Scientist: A tryptophan sits in a loop near the end of our target, an FHA domain-containing protein from Actinomycetes, offering a broad ring to an antibody Fv.

The target is: MTGLSGLRPTGELLRSDRYFKVGQYSVGHRRLLLRSPRDTPQATRVEVHFACVELMLLRPSSQGLVVRSTTDGESRTVLHEHGIEPQEGQYVFALADDLSMGFVISAPPQRHEDESGVDDPSWFGHMVGTR

The starting Fv is: VH: EVQLVESGGGLVQPGGSLRLSCAASGFYFNWDPIHWVRQAPGKGLEWVASIYPAAGMTSYADSVKGRFTISADTSKNTAYLQMNSLRAEDTAVYYCARAQNVFYTDSGNGYLDYWGQGTLVTVSS VL: DIQMTQSPSSLSASVGDRVTITCRASQSVSSSSLAWYQQKPGKAPKLLIYSADKLQSGVPSRFSGSRSGTDFTLTISSLQPEDFATYYCQQQYSPNLLTFGQGTKVELK

Predicted structure:
Amino acid sequence: MTGLSGLRPTGELLRSDRYFKVGQYSVGHRRLLLRSPRDTPQATRVEVHFACVELMLLRPSSQGLVVRSTTDGESRTVLHEHGIEPQEGQYVFALADDLSMGFVISAPPQRHEDESGVDDPSWFGHMVGTR
Amino acid sequence: EVQLVESGGGLVQPGGSLRLSCAASGFYFNWDPIHWVRQAPGKGLEWVASIYPAAGMTSYADSVKGRFTISADTSKNTAYLQMNSLRAEDTAVYYCARAQNVFYTDSGNGYLDYWGQGTLVTVSS
Amino acid sequence: DIQMTQSPSSLSASVGDRVTITCRASQSVSSSSLAWYQQKPGKAPKLLIYSADKLQSGVPSRFSGSRSGTDFTLTISSLQPEDFATYYCQQQYSPNLLTFGQGTKVELK
């Protein structure tokens, strides 16, 4: 992390009022996909993708989603409590909705927004039977 | 400011090898996919390979699969393209480009928003 | 595989003209996965339009993008001398699979 300059996001990474659900977990590269489906023809689909997942603690669905980079202190606490030694490139991300708080330990998340429907594959890779 | 600087181009004989480097600065290297795109003289753009450094996820165009290897050294903020078994048709300017992971504020896309200035690879006898 | 075909391959226009460039996908594709780039001689490409119709920061408002079916269009509403360049469309079908159109050269008269 040392030696970076400029555009590193810190703190809150995403705040959305959308409904999100776990769309898929794939063992290849240990990937977790959260999806907010398109709910009208004019709306979009939003996907949030975590790779190299070591821990995930979250509800299967939620109204609202906040994803946040944790502070060094928060990260150490979570890692200690769960006995995790992260690999290089893994970080603790806090997840929140209107009711609860969770975490994902992973590579930094990726986000994509498109016009895809319920039967279309994920932008992050083919997922059989996605809804 | 975001910068990408390619190096390592040059003249090489068919069947030879070169390693290109893409030195990155001004952004969090692990967060953003890096792509190599080439342009043969007088021709259009052709995507070559990509890597998401934090996850080690890579992909390759069919034209280079098995001959080229993309990699990254996160301690040096540098991506590499190892090119083996080079052919005359690999002659091109090679660009590296960033696909910003716009997770936090802007519209989400993986489009190539910053490009280096390119490095020329010439494969000829 | 999805192929992107641009038309025209070249055109000549006067300052002030409205210029239209079309990129046709061989299959239906999402608007969110299409971008337009400008490349001037001897320079790297520059992103103009992302998600088919969204303007990249710092790009003049005379540039716009639109879609009709499998046809995506880049429009320059009033051509300026600095718009002399080659324009490429690009489709991304996943984080790791990209395809460019063959390019359109715009020359000022």

Colleague: That is Trp123, beside the Fv's CDR-L3, while the VH loops face the target around Pro9, Leu13 and Pro108 to Arg111. Numbering is sequential along each chain, and residues without a VH or VL label belong to the target. Every structure and every effect on binding here is a computed prediction, not a measurement.

Scientist: Is predicted binding enhanced by VL Ser32Arg with VL Tyr93Asp?

Colleague: No, essentially unaltered, so we keep the starting design. In CDR-L1, the arginine trades the serine's contact with Asp114 for a salt bridge to Glu113. In CDR-L3, the aspartate only grazes Trp123, as the tyrosine does. A positive charge suits this acidic stretch, but the pair brings no overall gain.

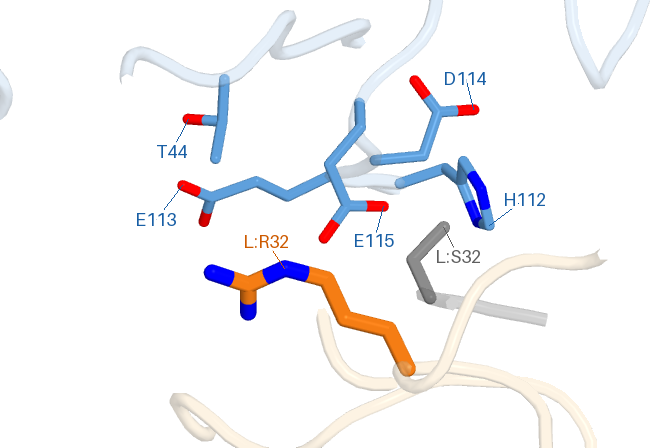
VL Ser32Arg near Glu113 and Asp114, with the old side chain gray, the new one orange and target residues blue. In every panel, a dashed line is a polar contact in that particular model; the text follows the consensus of the predictions, so the two can differ.

Scientist: What is the verdict on VH Phe103Leu: tighter, looser or the same?

Colleague: Tighter, as predicted, and it becomes the working design. This CDR-H3 phenylalanine lies against Leu13, Leu14, Val48, Val67 and Pro109 to Arg111. Leucine keeps Leu13 and Pro109 to Arg111, while VH Met57 lets go of His29 and Arg31. The lost contacts don't explain a gain; perhaps the smaller hydrophobic side chain fits with less strain.

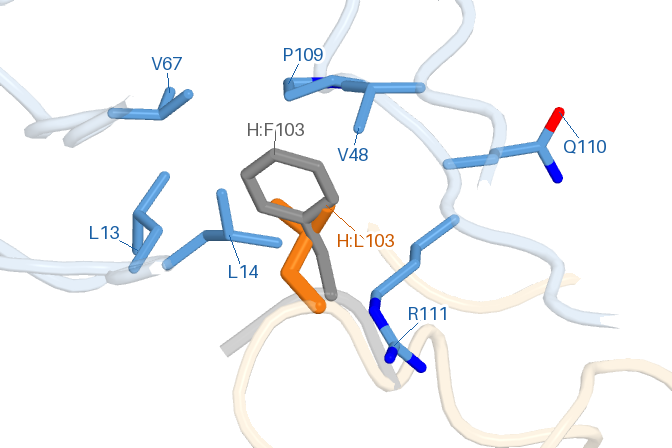
VH Phe103Leu among Leu13, Leu14, Val48, Val67 and Pro109 to Arg111.

Scientist: Does VL Ser33Asn make this a better binder?

Colleague: No, it's predicted to be no different, and we leave it out. The CDR-L1 serine has no consistent partner, whereas asparagine hydrogen-bonds to His112 and touches Trp123. The new bond may only repay the cost of stripping water from the amide.

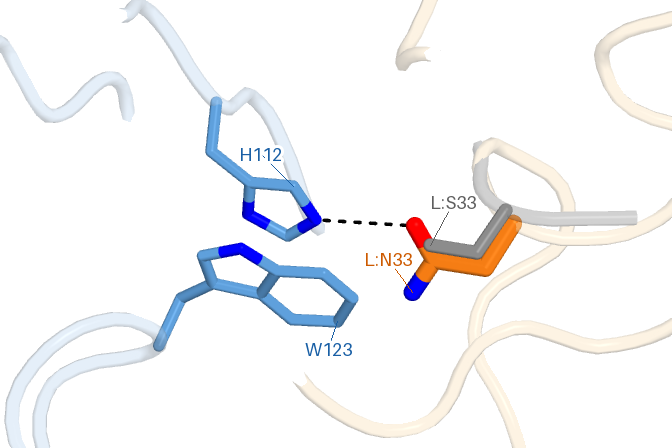
VL Ser33Asn with His112 and Trp123.

Scientist: What is the net effect of VH Tyr28Lys on the working design?

Colleague: A large net loss in predicted binding. The CDR-H1 tyrosine rests against Leu7, Arg8 and Pro9. Lysine merely brushes Arg8 and Tyr91, and VH Trp31 loses Pro9 too. The ring probably supplies a flat surface that a flexible chain cannot, and a positive charge beside Arg8 may add to the cost.

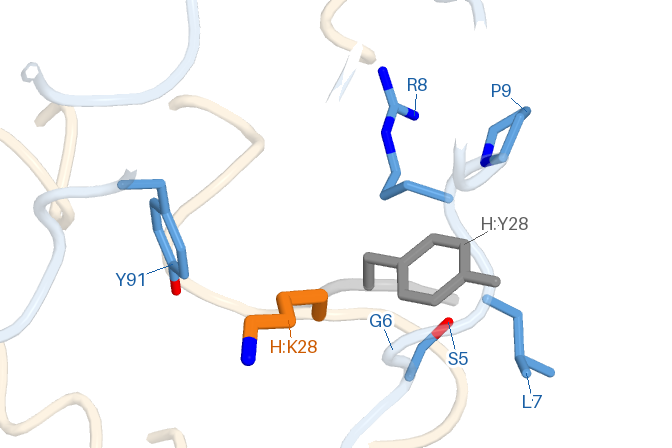
VH Tyr28Lys near Leu7, Arg8, Pro9 and Tyr91.

Scientist: Does binding survive VH Ala55Leu intact?

Colleague: No, it is predicted to weaken sharply. The CDR-H2 alanine sits lightly by Ala51, Cys52 and Ala107. With leucine the Fv shifts: the new residue meets His49, Gln110 and Phe124, and its backbone bonds to Arg31, but VH Tyr52 loses its hold on Pro108 and Gln110. There seems to be too little room for leucine in the original orientation.

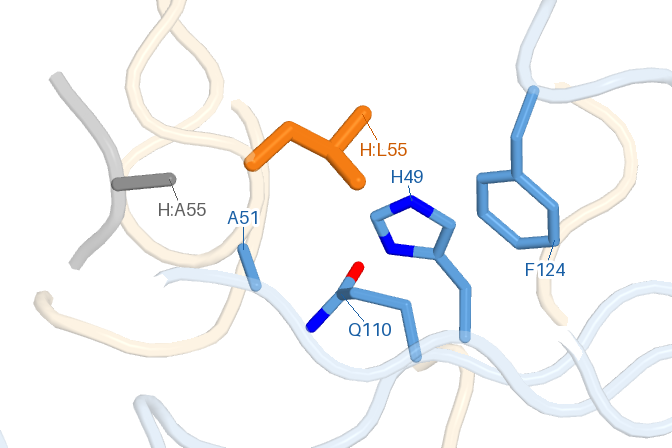
VH Ala55Leu near His49, Ala51, Gln110 and Phe124, with the old binder laid onto the new pose.

Scientist: Is binding enhanced by VH Ala54Phe?

Colleague: No, the prediction has it diminished. This neighboring alanine nestles against Gly89 and Pro108, while phenylalanine lies against Ala107 instead. VH Asn109 gains His112 and Trp123, but VH Tyr52 loses its bond to the Pro108 backbone and VL Pro95 loses Phe124. The ring likely crowds a close fit.

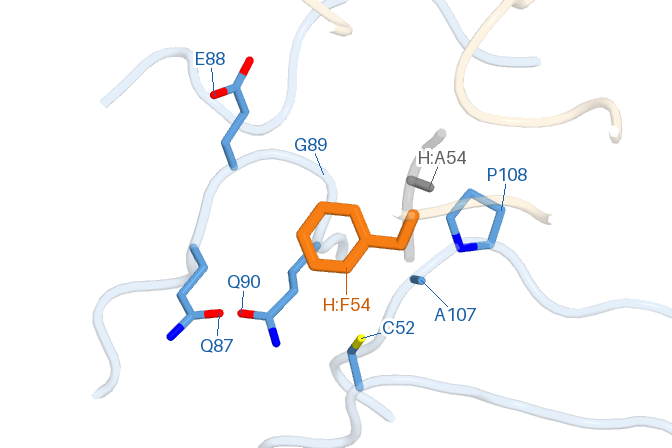
VH Ala54Phe near Gly89, Ala107 and Pro108.

Scientist: Tighter, looser or the same with VL Tyr93Phe?

Colleague: Tighter in the prediction, so it joins VH Leu103 in the working design. Either ring only skims Trp123, so the contacts offer no explanation. Removing the hydroxyl might help the loop settle, but that is conjecture.

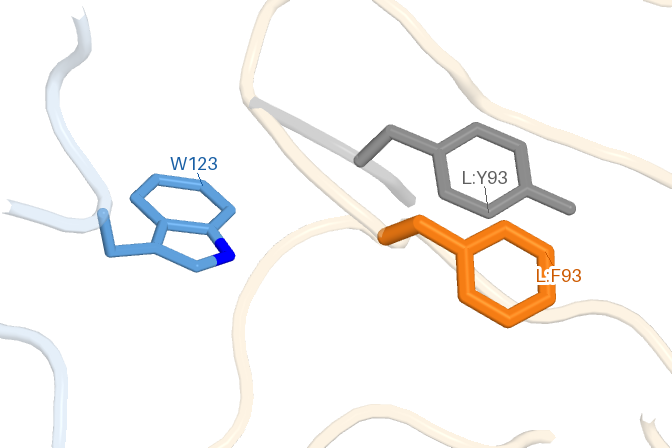
VL Tyr93Phe beside Trp123.

Scientist: Does VH Tyr28Glu give a better binder?

Colleague: No, a worse one, as modelled. Glutamate keeps Arg8 and makes a backbone hydrogen bond with Gly6, which VH Phe27 now touches, but Leu7 and Pro9 are lost. Even a charge complementary to Arg8 apparently cannot replace the ring's packing.

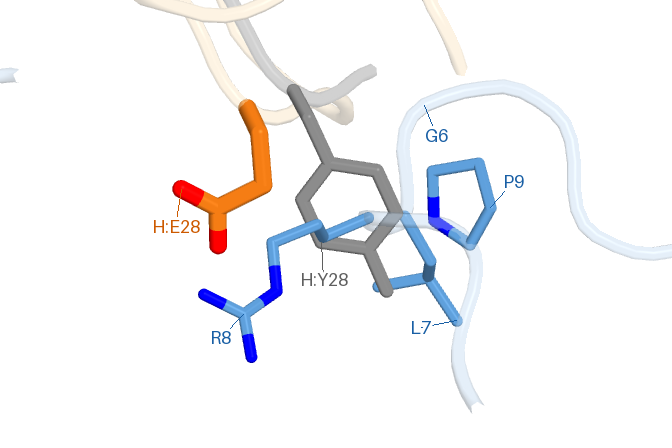
VH Tyr28Glu alongside Gly6, Leu7, Arg8 and Pro9.

Scientist: What is the net effect of a candidate carrying VH Tyr28Ala and VL Ser30Gln?

Colleague: A predicted net loss. Alanine keeps only Arg8 of the tyrosine's partners. In CDR-L1, glutamine turns a faint contact into packing against Asp114 and a bond to the Glu115 backbone, and VH Met57 picks up His29 and Met127. The missing ring is a plausible cause, though the two replacements can't be separated.

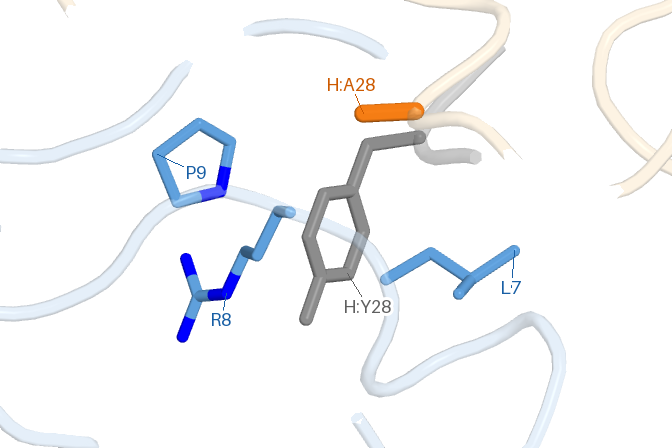
VH Tyr28Ala beside Leu7, Arg8 and Pro9.

Scientist: Does binding come through VH Leu103Phe intact?

Colleague: No, it weakens in the prediction, so leucine stays. Restoring phenylalanine adds Leu14 and Val48 to the leucine's partners. The preference for leucine thus holds with either tyrosine or phenylalanine at VL position 93, and touching more of the target need not mean fitting it better.

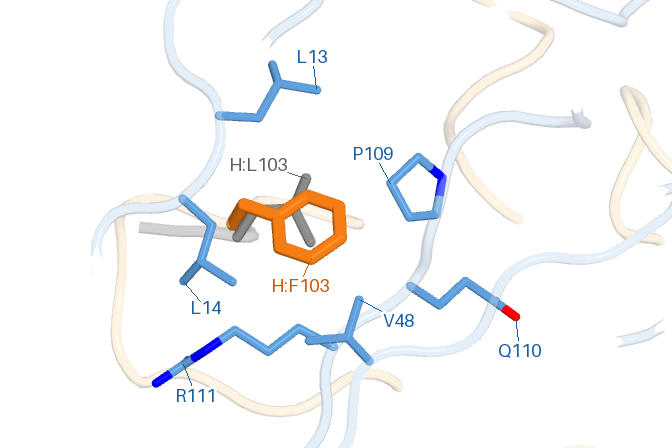
VH Leu103Phe among Leu13, Leu14, Val48 and Pro109 to Arg111.

Scientist: Is binding enhanced by VH Phe27Met together with VH Trp31Ile?

Colleague: No, predicted binding is greatly diminished. In CDR-H1, VH Phe27 has no lasting target contact, while VH Trp31 spans Arg8, Pro9, Leu13, Phe93 and Pro108. The candidate cannot be placed reliably, so its contacts are unknown. Isoleucine probably can't cover that patch, but the methionine could also unsettle the loop.

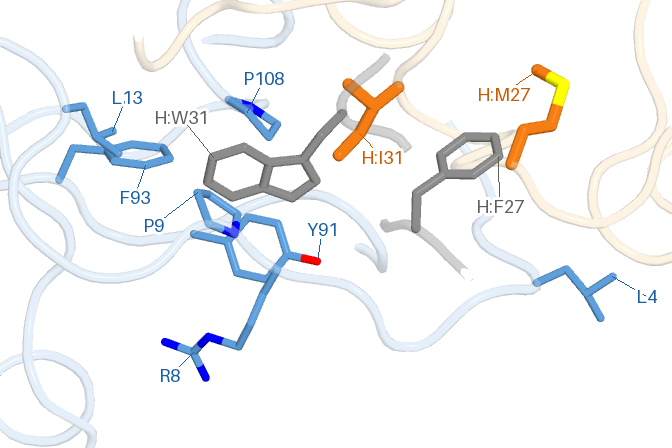
VH Trp31Ile and VH Phe27Met, with Arg8, Pro9, Leu13, Phe93 and Pro108.

Scientist: And the verdict on VL Gln92Val with VL Ser94Arg?

Colleague: The same predicted binding, so neither is kept. Valine leans on Trp123 as glutamine does. Arginine, like serine, hardly reaches Trp123, and it brushes His126 as well. This part of CDR-L3 appears tolerant of quite different chemistry.

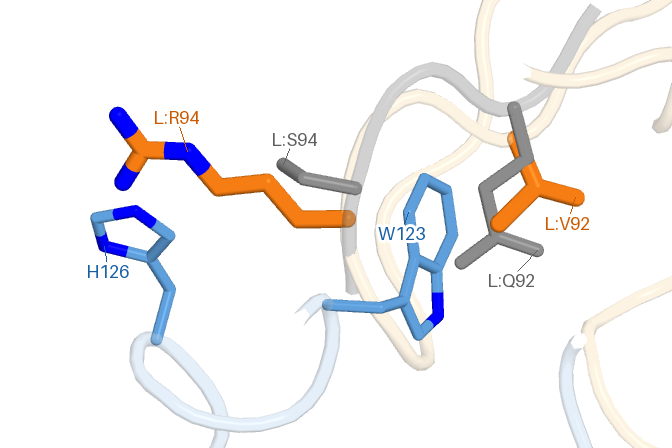
VL Gln92Val and VL Ser94Arg near Trp123 and His126.

Scientist: Do VH Pro33Thr and VH Ala54Phe make a better binder?

Colleague: No, a far worse one by prediction. The proline lightly touches Gln110, and the alanine fits against Gly89, Ala107 and Pro108. With both replaced, no dependable binding pose emerges. The phenylalanine is unfavorable alone on an earlier working design, and losing proline's rigidity may compound that.

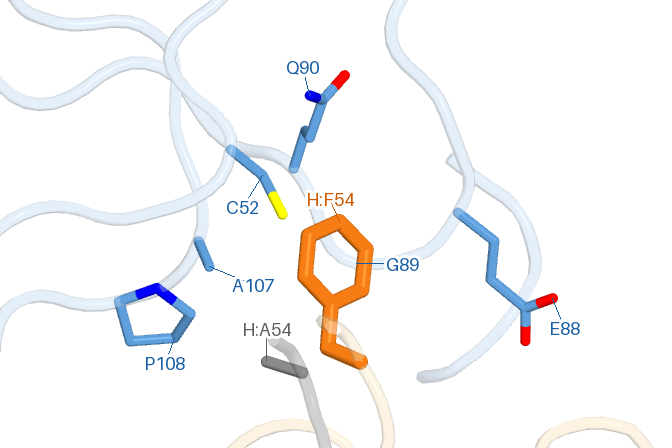
VH Ala54Phe near Gly89, Ala107 and Pro108.

Scientist: What is the net effect of VH Tyr28Pro with VH Trp31Phe?

Colleague: A large predicted loss. The Fv shifts, and both positions leave the patch around Arg8 and Pro9. Proline lands by Gly89, and phenylalanine by Cys52, Glu88, Gly89 and Ala107. CDR-H3 gains backbone bonds to Arg111 and Trp123, while VL Pro95 loses Phe124. The original rings seem to hold CDR-H1 in place, though I can't divide the effect between them.

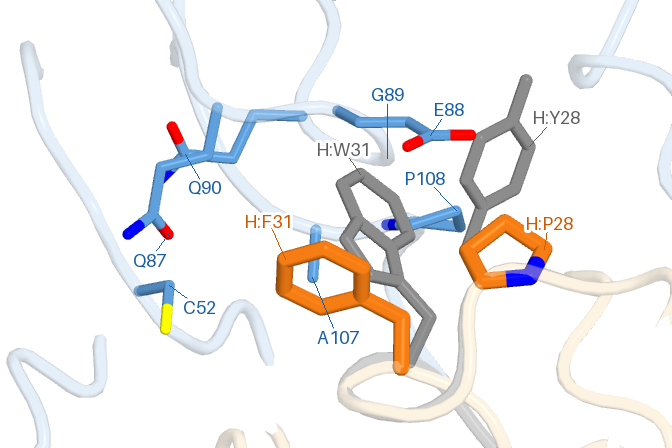
VH Trp31Phe and VH Tyr28Pro near Cys52, Glu88, Gly89 and Ala107, with the old binder laid onto the new pose.

Scientist: Does binding survive VH Asn109Ala intact?

Colleague: No, it is expected to weaken. This CDR-H3 asparagine hydrogen-bonds to His112 and the Arg111 backbone, and rests against Trp123. Alanine retains just a glancing contact with His112. The amide's reach and hydrogen bonding are the likely loss.

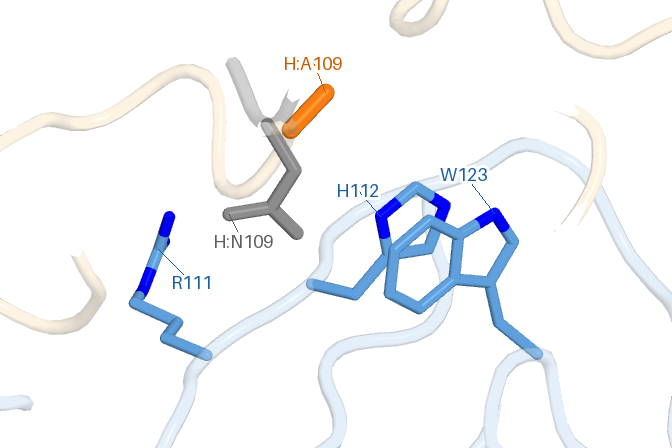
VH Asn109Ala with Arg111, His112 and Trp123.

Scientist: Is binding enhanced by VH Tyr52Phe with VL Ser94Lys?

Colleague: Yes, enhanced in the prediction, and both enter the working design. In CDR-H2, phenylalanine gives up the hydroxyl's bond to the Pro108 backbone but stays against Pro108 and Gln110. Lysine is as peripheral to Trp123 as serine. Elsewhere, VL Ser30 gains a hydrogen bond to Ser116, and VL Ser31 one to His112. Those may contribute, but neither replacement can take the credit alone.

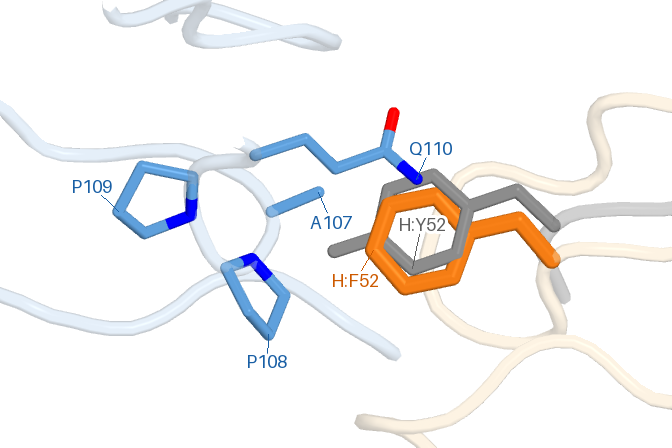
VH Tyr52Phe beside Ala107 to Gln110.

Scientist: Tighter, looser or the same with VH Ser59Leu and VH Thr105Gln?

Colleague: Much looser, as computed, so both are dropped. VH position 59 in CDR-H2 has no stable target contact either way, and VH position 105 in CDR-H3 only grazes Arg111 before and after. VL Ser31 loses its bond to His112, but the contacts hardly account for so large a drop.

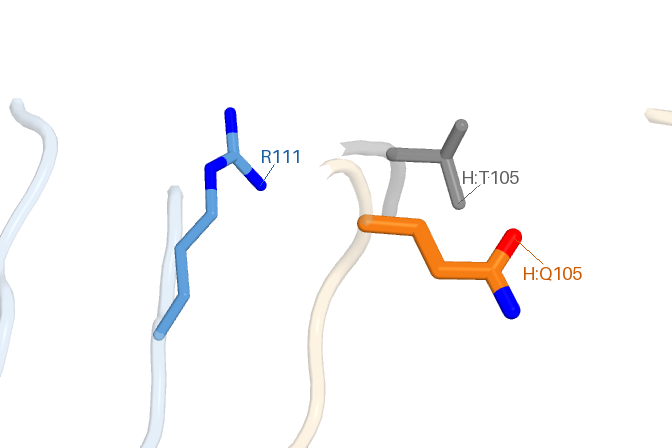
VH Thr105Gln near Arg111.

Scientist: Which design comes out best overall?

Colleague: The one carrying VH Tyr52Phe, VH Phe103Leu, VL Tyr93Phe and VL Ser94Lys. It is predicted to bind far better than the start, with a confidently modelled interface.

Its sequence is: VH: EVQLVESGGGLVQPGGSLRLSCAASGFYFNWDPIHWVRQAPGKGLEWVASIFPAAGMTSYADSVKGRFTISADTSKNTAYLQMNSLRAEDTAVYYCARAQNVLYTDSGNGYLDYWGQGTLVTVSS VL: DIQMTQSPSSLSASVGDRVTITCRASQSVSSSSLAWYQQKPGKAPKLLIYSADKLQSGVPSRFSGSRSGTDFTLTISSLQPEDFATYYCQQQFKPNLLTFGQGTKVELK

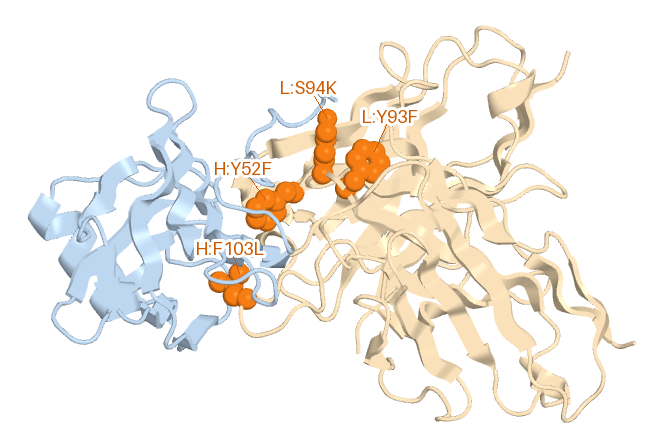
The final complex, with the target pale blue, the binder pale orange and side chains that differ from the start as orange spheres.

Scientist: So what does this target want from a binder?

Colleague: The predictions favor large aromatics in CDR-H1: VH Tyr28 over Leu7 to Pro9, and probably VH Trp31 across Pro9, Leu13, Phe93 and Pro108, although it is only ever replaced as part of a pair. In CDR-H2 they favor a ring at VH position 52, with no need for the hydroxyl, and small side chains at VH positions 54 and 55. CDR-H3 does best with leucine at VH position 103 and asparagine at VH position 109, which bonds to the Arg111 backbone.

Polar contacts complete the final model. VH Asn101 bonds to the Pro109 backbone, VH Asp106 pairs with Arg111, and VL Ser30, VL Ser31 and VL Arg67 engage His112, Glu115 and Ser116. VL Gln92 and VL Pro95 cover Trp123, with phenylalanine preferred nearby at VL position 93.

The predictions argue against giving up the CDR-H1 rings, adding bulk at VH positions 54, 55 or 103, and combining VH Ser59Leu with VH Thr105Gln. They also caution against assuming that an extra salt bridge or hydrogen bond will improve predicted binding.